# Shaping a minibinder against a bacterial DinB family protein

Our target is a bacterial DinB family protein, or possibly one domain of it: MQRAAIAEARAFDSWQDYQAALKRAIAPLTAEQLQRRLLPGLRTPGEIAEHIVFGRALHLHRTLGEQAEELTLLLRWGDADDPPHTATEILQGLELTWRFITGCLMRGSSTEAIPEEEIPIMQTIWGLLDHDLPHAGELSLLLGVAGLPGVEI

Our starting design is a minibinder of 75 residues: LSRKEFELDPERVKRLVRELMDAVDRGEADEYIRRVAAEYPPQYRILLRIIRKALNTDDPEEREANKDLVLRMIQ

Co-folded model of the target and the binder:
């Protein structure tokens, strides 16, 4: 195992604290809280959280193809007629997508060299997690407006 | 507020991350992150706390390798 591959896997471990904080912020939310339009022109907490799940699922499915067939049901969350989801459903979506994200990171830590064709997968996973953060910031702000804890690490 | 206000500005990210790396070397990362939290929207504090955790090692070679990884990722 090369030291660089070990360092890459360990650097991404820190995202576990973020994933846990995101789940803690969403877990106690009622349907009314998730669907509340707290500020005009902004998404509700539920819409933001659902968008995080959908965005993860879409990019993972596009990158991994058949390896990510379990994510197919989450792709419907992007449909205009998809009904609002509960905190439990959102948490299940965050957990499922996280399993695929960490699965990709674990391939990079194997004893074999990372094939060059897998380097774009790692860059896609970073970009997907980087996509999360603007939405986590938005969610954290909105929860604060409601007097609720935000995404706290 | 618009959705654009929550996007990460790439040049700001690069500056804040490099300043965090200097603060980590001085043992001042928590104080630096508190200053960022007072000045910038929440996504920046969340990012910097994730990165600080990735740099939190007693092994200087690992810390420098992780800094290089982080800099490559945020380009």
């Amino acid at each position: 195992m090369q030291r660089a591959a070990i360092a890459e896997a360990r650097a991404f471990d820190s995202w576990q604290d973020y994933q846990a904080a995101l789940k803690r912020a969403i877990a106690p939310l009622t349907a009314e809280q998730l669907q509340r339009r707290l500020l005009p022109g902004l998404r509700t907490p539920g819409e933001i959280a659902e968008h995080i799940v959908f965005g993860r699922a879409l990019h993972l499915h596009r990158t991994l193809g058949e390896q990510a067939e379990e994510l197919t049901l989450l792709l419907r969350w992007g449909d205009a007629d998809d009904p609002p989801h509960t905190a439990t459903e959102i948490l299940q979506g965050l957990e499922l997508t996280w399993r695929f994200i960490t699965g990709c990171l674990m391939r990079g830590s194997s004893t074999e060299a990372i094939p060059e064709e897998e380097i774009p997968i790692m860059q896609t996973i970073w970009g997907l997690l980087d996509h999360d953060l603007p939405h986590a910031g938005e969610l954290s702000l909105l929860l604060g407006v409601a007097g609720l804890p935000g995404v706290e690490i | 507020l618009s959705r654009k206000e929550f996007e990460l500005d790439p040049e700001r990210v690069k500056r804040l991350v490099r300043e965090l790396m200097d603060a980590v070397d001085r043992g001042e990362a928590d104080e630096y992150i508190r200053r960022v939290a007072a000045e910038y929207p929440p996504q920046y504090r969340i990012l910097l706390r994730i990165i600080r955790k990735a740099l939190n090692t007693d092994d200087p070679e690992e810390r420098e390798a992780n800094k290089d990884l982080v800099l490559r990722m945020i380009q």

The site is mostly helical. One stretch of the target runs from R3 to Y18, another from M122 to L141, and loops add L42, R43, V151 and I153. The binder meets this surface with its N-terminal loop, helix 3 and helix 4.

Every structure and binding effect we discuss is computed, and none is measured. In each round, a script makes one or more substitutions in the best design so far, which we call the template.

## The helices and the N-terminal loop

We begin with R72K, which is predicted to be binding-neutral. Neither arginine nor lysine keeps a steady contact from this spot on helix 4, and the positive charge is conserved. Elsewhere, the binder's L1 leaves the target's L141 at no apparent cost. We keep the starting design.

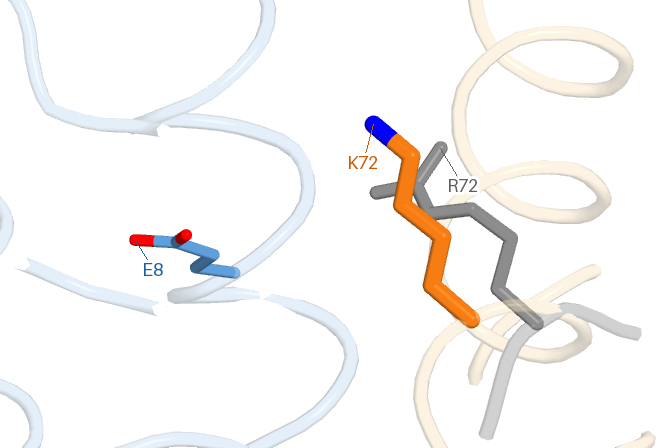
R72K near the target's E8, with the old side chain in gray, the new one in orange and the target in blue. The close-ups each come from a single predicted structure, whose polar contacts are dashed; the discussion ignores those that don't recur across predictions.

Computationally, the binder carrying P42L and I74V binds less well than the template. In helix 3, P42 lies against the target's G137 and S140, while in helix 4, I74 leans on the target's W126. The variant cannot be placed reliably. Leucine may fit the shallow patch poorly, or valine may fall short of the tryptophan, but we cannot separate the two.

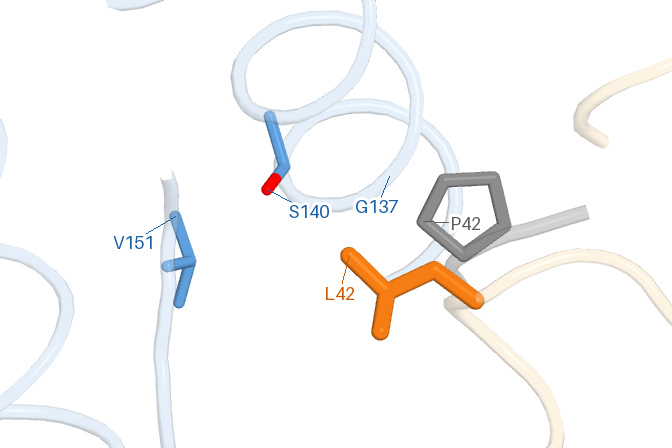
P42L beside the target's G137, S140 and V151.

Were the binder to take on F6I, we would expect weaker binding. This loop phenylalanine spreads across the target's P134, G137, E138 and L141, and with isoleucine the binding geometry becomes uncertain. Glycine leaves an open spot on a helix, which a flat ring plausibly covers better than a branched side chain.

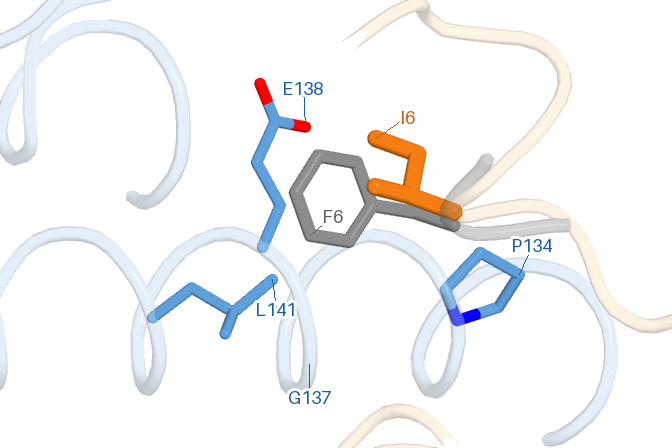
F6I with the target's P134, G137, E138 and L141.

It would seem that R49K with P60E leaves predicted affinity higher. In helix 3, K49 keeps the arginine's contact with the target's I153 and adds a hydrogen bond to its backbone. Position 60, in helix 4, has no lasting contact before or after, and the binder's E61 loses its salt bridge to the target's R3. The new hydrogen bond may help, though neither substitution is tested alone. Both enter the template.

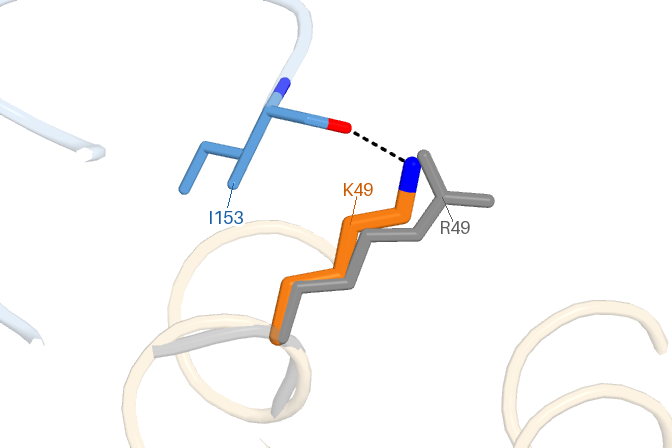
R49K next to the target's I153.

## Around the target's L133, W126 and Y18

Next we assess Q43S, and the modelled variant binds less strongly than the template. From helix 3, glutamine rests against the target's L133, whereas serine only grazes L133, P134 and G137. It is probably too short. The binder's L47 and I50 pick up contacts with the target's W126 and L133, respectively, but these do not make up the difference.

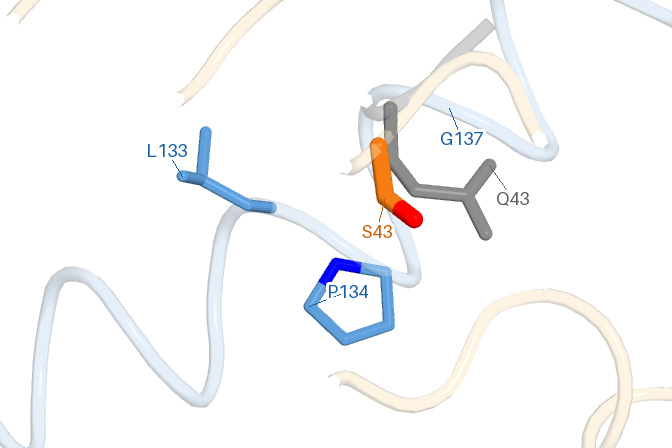
Q43S with the target's L133, P134 and G137.

The pair L8D and M73V is a large predicted loss for binding. In the template, loop residue L8 meets the target's L133, and M73 in helix 4 meets the target's M122 and W126. No dependable complex emerges for the variant. A carboxylate beside leucine could be costly, and so could giving up methionine's long, flexible reach.

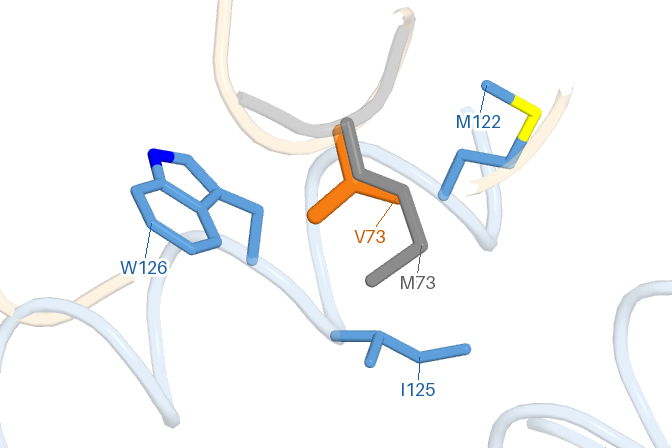
M73V, overlaid on the earlier design's pose, with the target's M122, I125 and W126.

In the calculation, the binder carrying Q43Y compares very unfavorably with the template. The glutamine that lies against the target's L133 becomes a bulky ring, and the binder no longer has a clear placement. Since serine also loses ground, this position seems to need reach without much bulk.

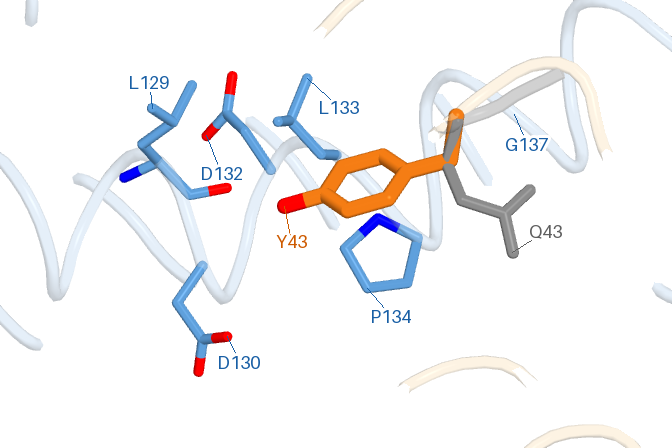
Q43Y, laid onto the earlier pose, near the target's L129, D130, L133 and P134.

Were we to adopt I50H, the result would be a steep fall in predicted binding. This helix 3 isoleucine nestles against the target's S14, W15 and Y18, with a backbone hydrogen bond to S14. We get no trustworthy structure with histidine, but a polar, planar ring is likely a poor replacement for an aliphatic side chain in this aromatic corner.

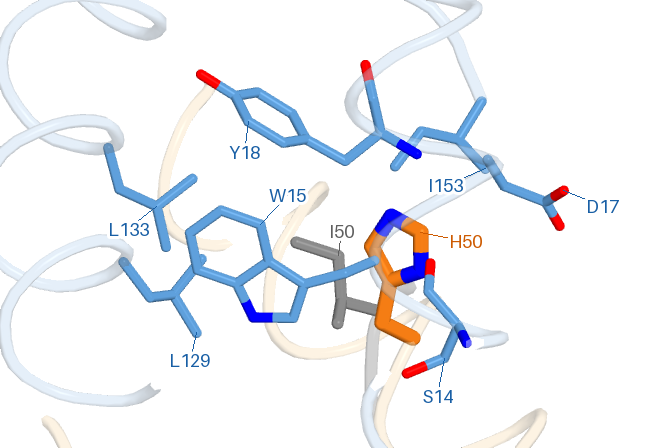
I50H, superimposed on the earlier pose, among the target's S14, W15, Y18 and L129.

Together, L47H and R72Y appear to leave computed affinity far lower. The leucine, in helix 3, contacts the target's L133, while the arginine has no steady partner, and the variant's position is unresolved. Losing a hydrophobic contact is the natural suspect, although we cannot rule out the tyrosine.

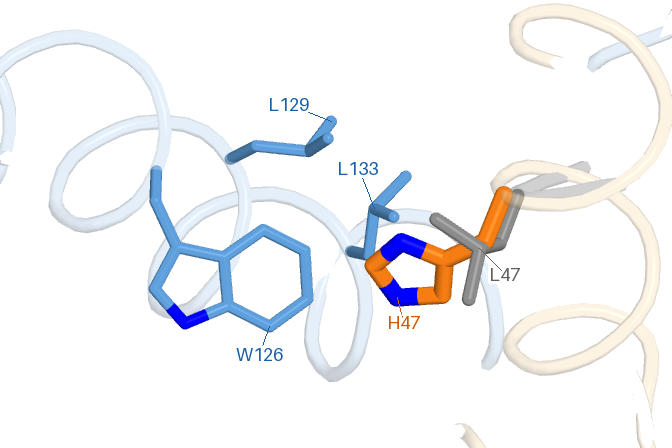
L47H, set on the earlier pose, with the target's W126, L129 and L133.

When we assess Q43V with I50N, the variant is predicted to bind far less strongly. It alters the side chains facing both the target's L133 and its S14, W15 and Y18 corner, and finds no convincing fit. Either substitution could be responsible, but the result agrees with the idea that position 50 needs to be nonpolar. None of the substitutions around this patch is carried forward.

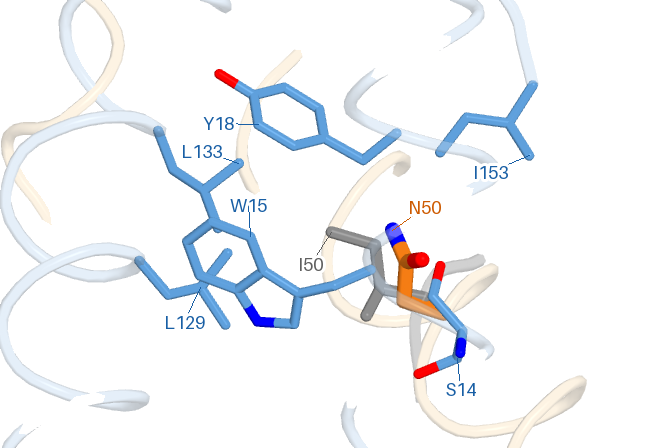
I50N, overlaid on the earlier pose, with the target's S14, W15, Y18 and L133.

## Along both helical stretches of the target

R45Q is binding-neutral in the prediction. This helix 3 arginine only brushes the target's S140 and V151, and glutamine holds no contact of its own. The binder's L47 gains the target's W126, and its I50 gains the target's L129, without a net benefit. The template stands.

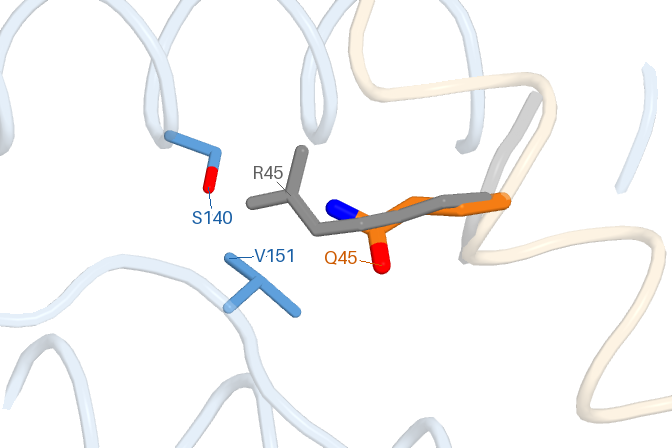
R45Q near the target's S140 and V151.

Computationally, the binder carrying L69R and R72H fares far worse than the template. Both positions are in helix 4, where L69 lies along the target's A7 and E8 and R72 is unengaged. You might expect an arginine to pair with that glutamate, yet no reliable arrangement appears. Lost nonpolar packing may be the reason, though the histidine could contribute.

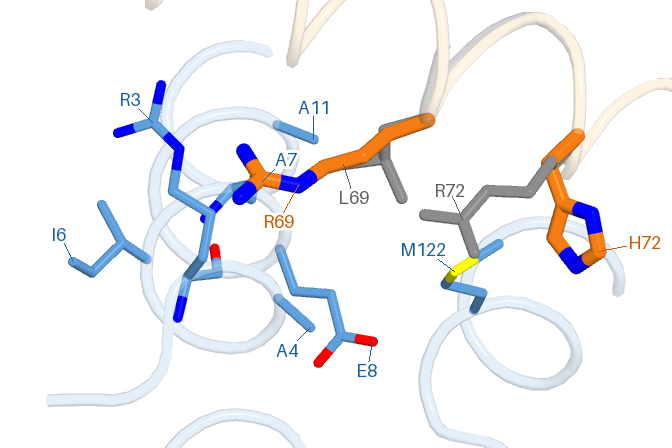
L69R and R72H, laid onto the earlier pose, with the target's R3, A7, E8, A11 and M122.

Were the binder to take on E7Y, modelled binding would weaken. In the N-terminal loop, glutamate and tyrosine alike merely skim the target's P134. Elsewhere, the binder's N56 even gains a backbone hydrogen bond to the target's R10. The contacts do not explain this loss.

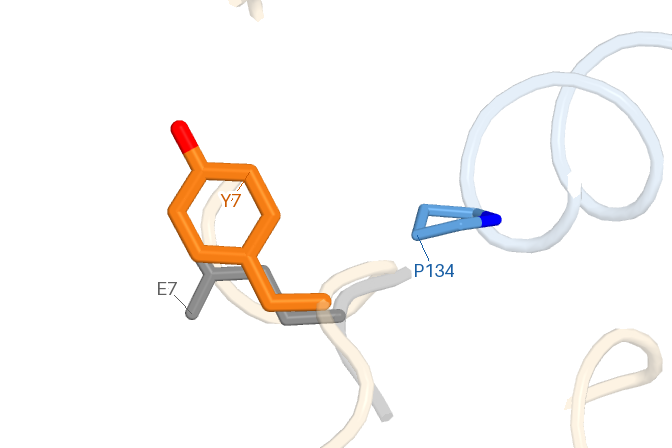
E7Y beside the target's P134.

It would seem that I46Y leaves predicted affinity much lower. From helix 3, isoleucine fits among the target's Y18, L133, A136 and V151. With tyrosine we cannot say where the binder sits. The likeliest reading is that this hydrophobic pocket has no room for a long ring with a polar tip.

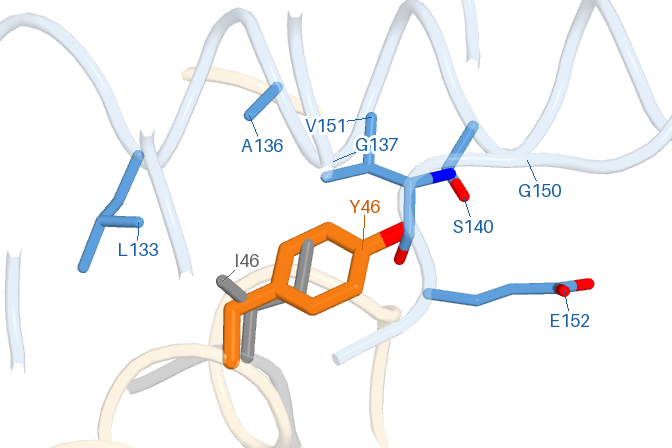
I46Y, superimposed on the earlier pose, with the target's L133, A136, S140 and V151.

## Facing the target's I6, A7 and R10

Now we assess N66V, and the variant is predicted to bind far more strongly than the template. Asparagine, in helix 4, hardly reaches the target's A7, while valine settles against both A7 and R10. The binder's A54 and N56 also gain backbone hydrogen bonds to that arginine, and its I50 reaches the target's I153. A compact nonpolar side chain suits an alanine and the aliphatic stem of an arginine, and it may help seat the surrounding backbone. N66V joins the template.

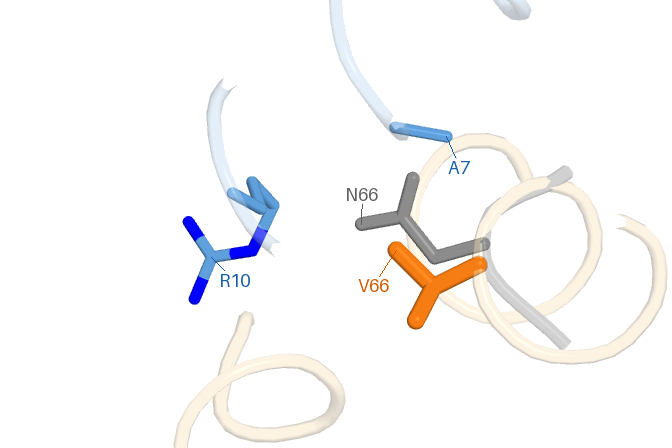
N66V with the target's A7 and R10.

E62R is a heavy loss for computed binding. This helix 4 glutamate contacts the target's I6 in the template, and in the starting design it forms a salt bridge with the target's R10. The variant has no well-defined bound position. With the target's R3 and R10 on this stretch, reversing the charge plausibly brings repulsion.

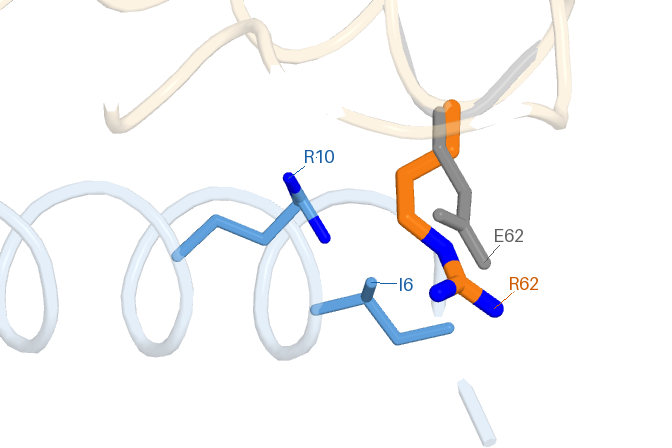
E62R, set on the earlier pose, beside the target's I6 and R10.

## The rim of the interface

In the calculation, the binder carrying R3Y and K49R binds comparably to the template. The binder's loop residue R3 sits near a like charge, the target's R43. Tyrosine instead lies against the target's P134 and H135 and hydrogen-bonds to the histidine. Position 49 touches the target's I153 either way. These contacts look attractive, but the pair brings no net gain, and we keep neither substitution.

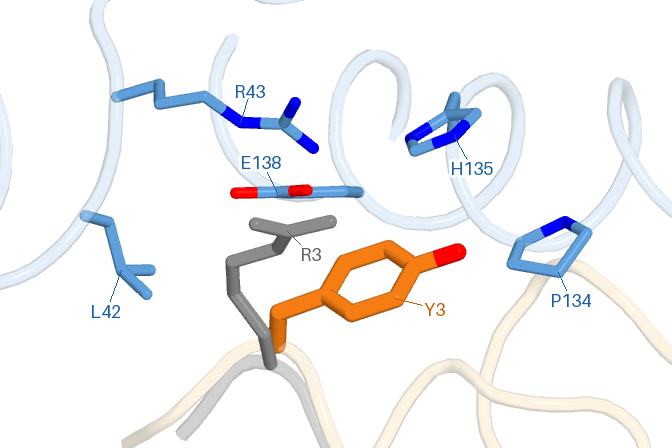
The binder's R3Y with the target's L42, R43, P134, H135 and E138.

Were the binder to take on R45H, we would expect improved binding. Arginine makes only glancing contact with the target's S140 and E152, and histidine has no steady partner, while the binder's L8 gains a contact with the target's D130. Glutamine here is binding-neutral on an earlier template, so removing the charge is not clearly the cause, and the effect may be indirect. We carry R45H forward.

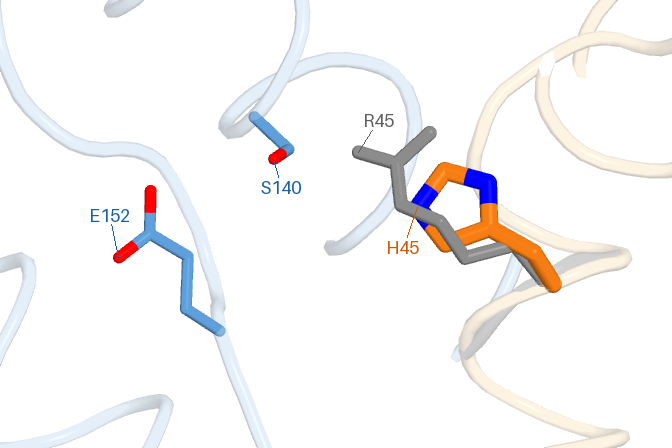
R45H near the target's S140 and E152.

L69Y seems to leave predicted affinity where it is. On helix 4, tyrosine retains the contacts with the target's A7 and E8 and extends to A11, and the binder's K53 gains a salt bridge to the target's D13. However, the binder's L8 and M73 lose the target's D130 and W15, respectively. The changes may cancel out, and leucine stays.

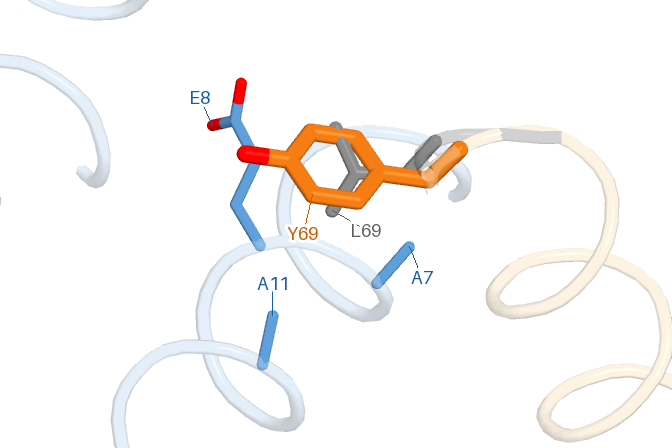
L69Y with the target's A7, E8 and A11.

## What this target wants

The best design carries R45H, R49K, P60E and N66V. It has a confidently modelled interface and is predicted to bind far better than the starting design.

Here is its sequence: LSRKEFELDPERVKRLVRELMDAVDRGEADEYIRRVAAEYPPQYHILLKIIRKALNTDDEEEREAVKDLVLRMIQ

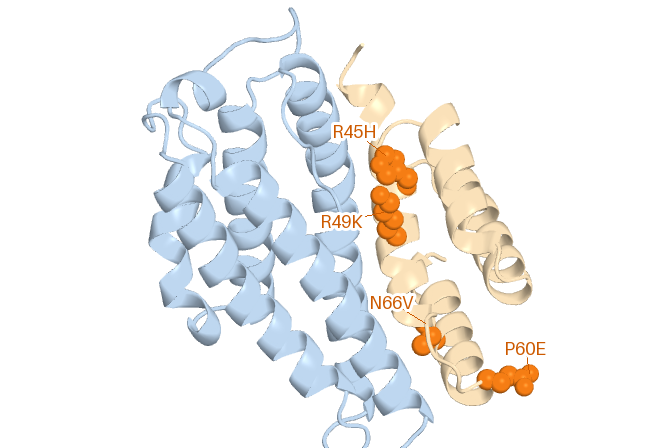
The final complex, with the target in pale blue, the binder in pale orange and the side chains that differ from the start as orange spheres.

The predictions favor a closely fitted, mostly nonpolar interface. On the binder's helix 3, that means isoleucine at 46 and 50 around the target's Y18, and glutamine at 43 against the target's L133. In the binder's loop, they favor the ring of F6 over the target's G137. On helix 4, the clearest gain comes from a small hydrophobic residue, V66, against the target's A7 and R10.

The binder's L8, P42, L47, M73 and I74 also look worth keeping, although that evidence comes only from paired substitutions. Position 69 accepts leucine or tyrosine. Histidine at 45 is favored for unclear reasons, and K49 and E60 are supported only as a pair.

Finally, the predictions argue against tyrosine at binder positions 7, 43 and 46, serine at 43, polar side chains at 50 and a positive charge at 62. They also caution us against judging by added contacts alone, since several variants gain them with no improvement in predicted binding.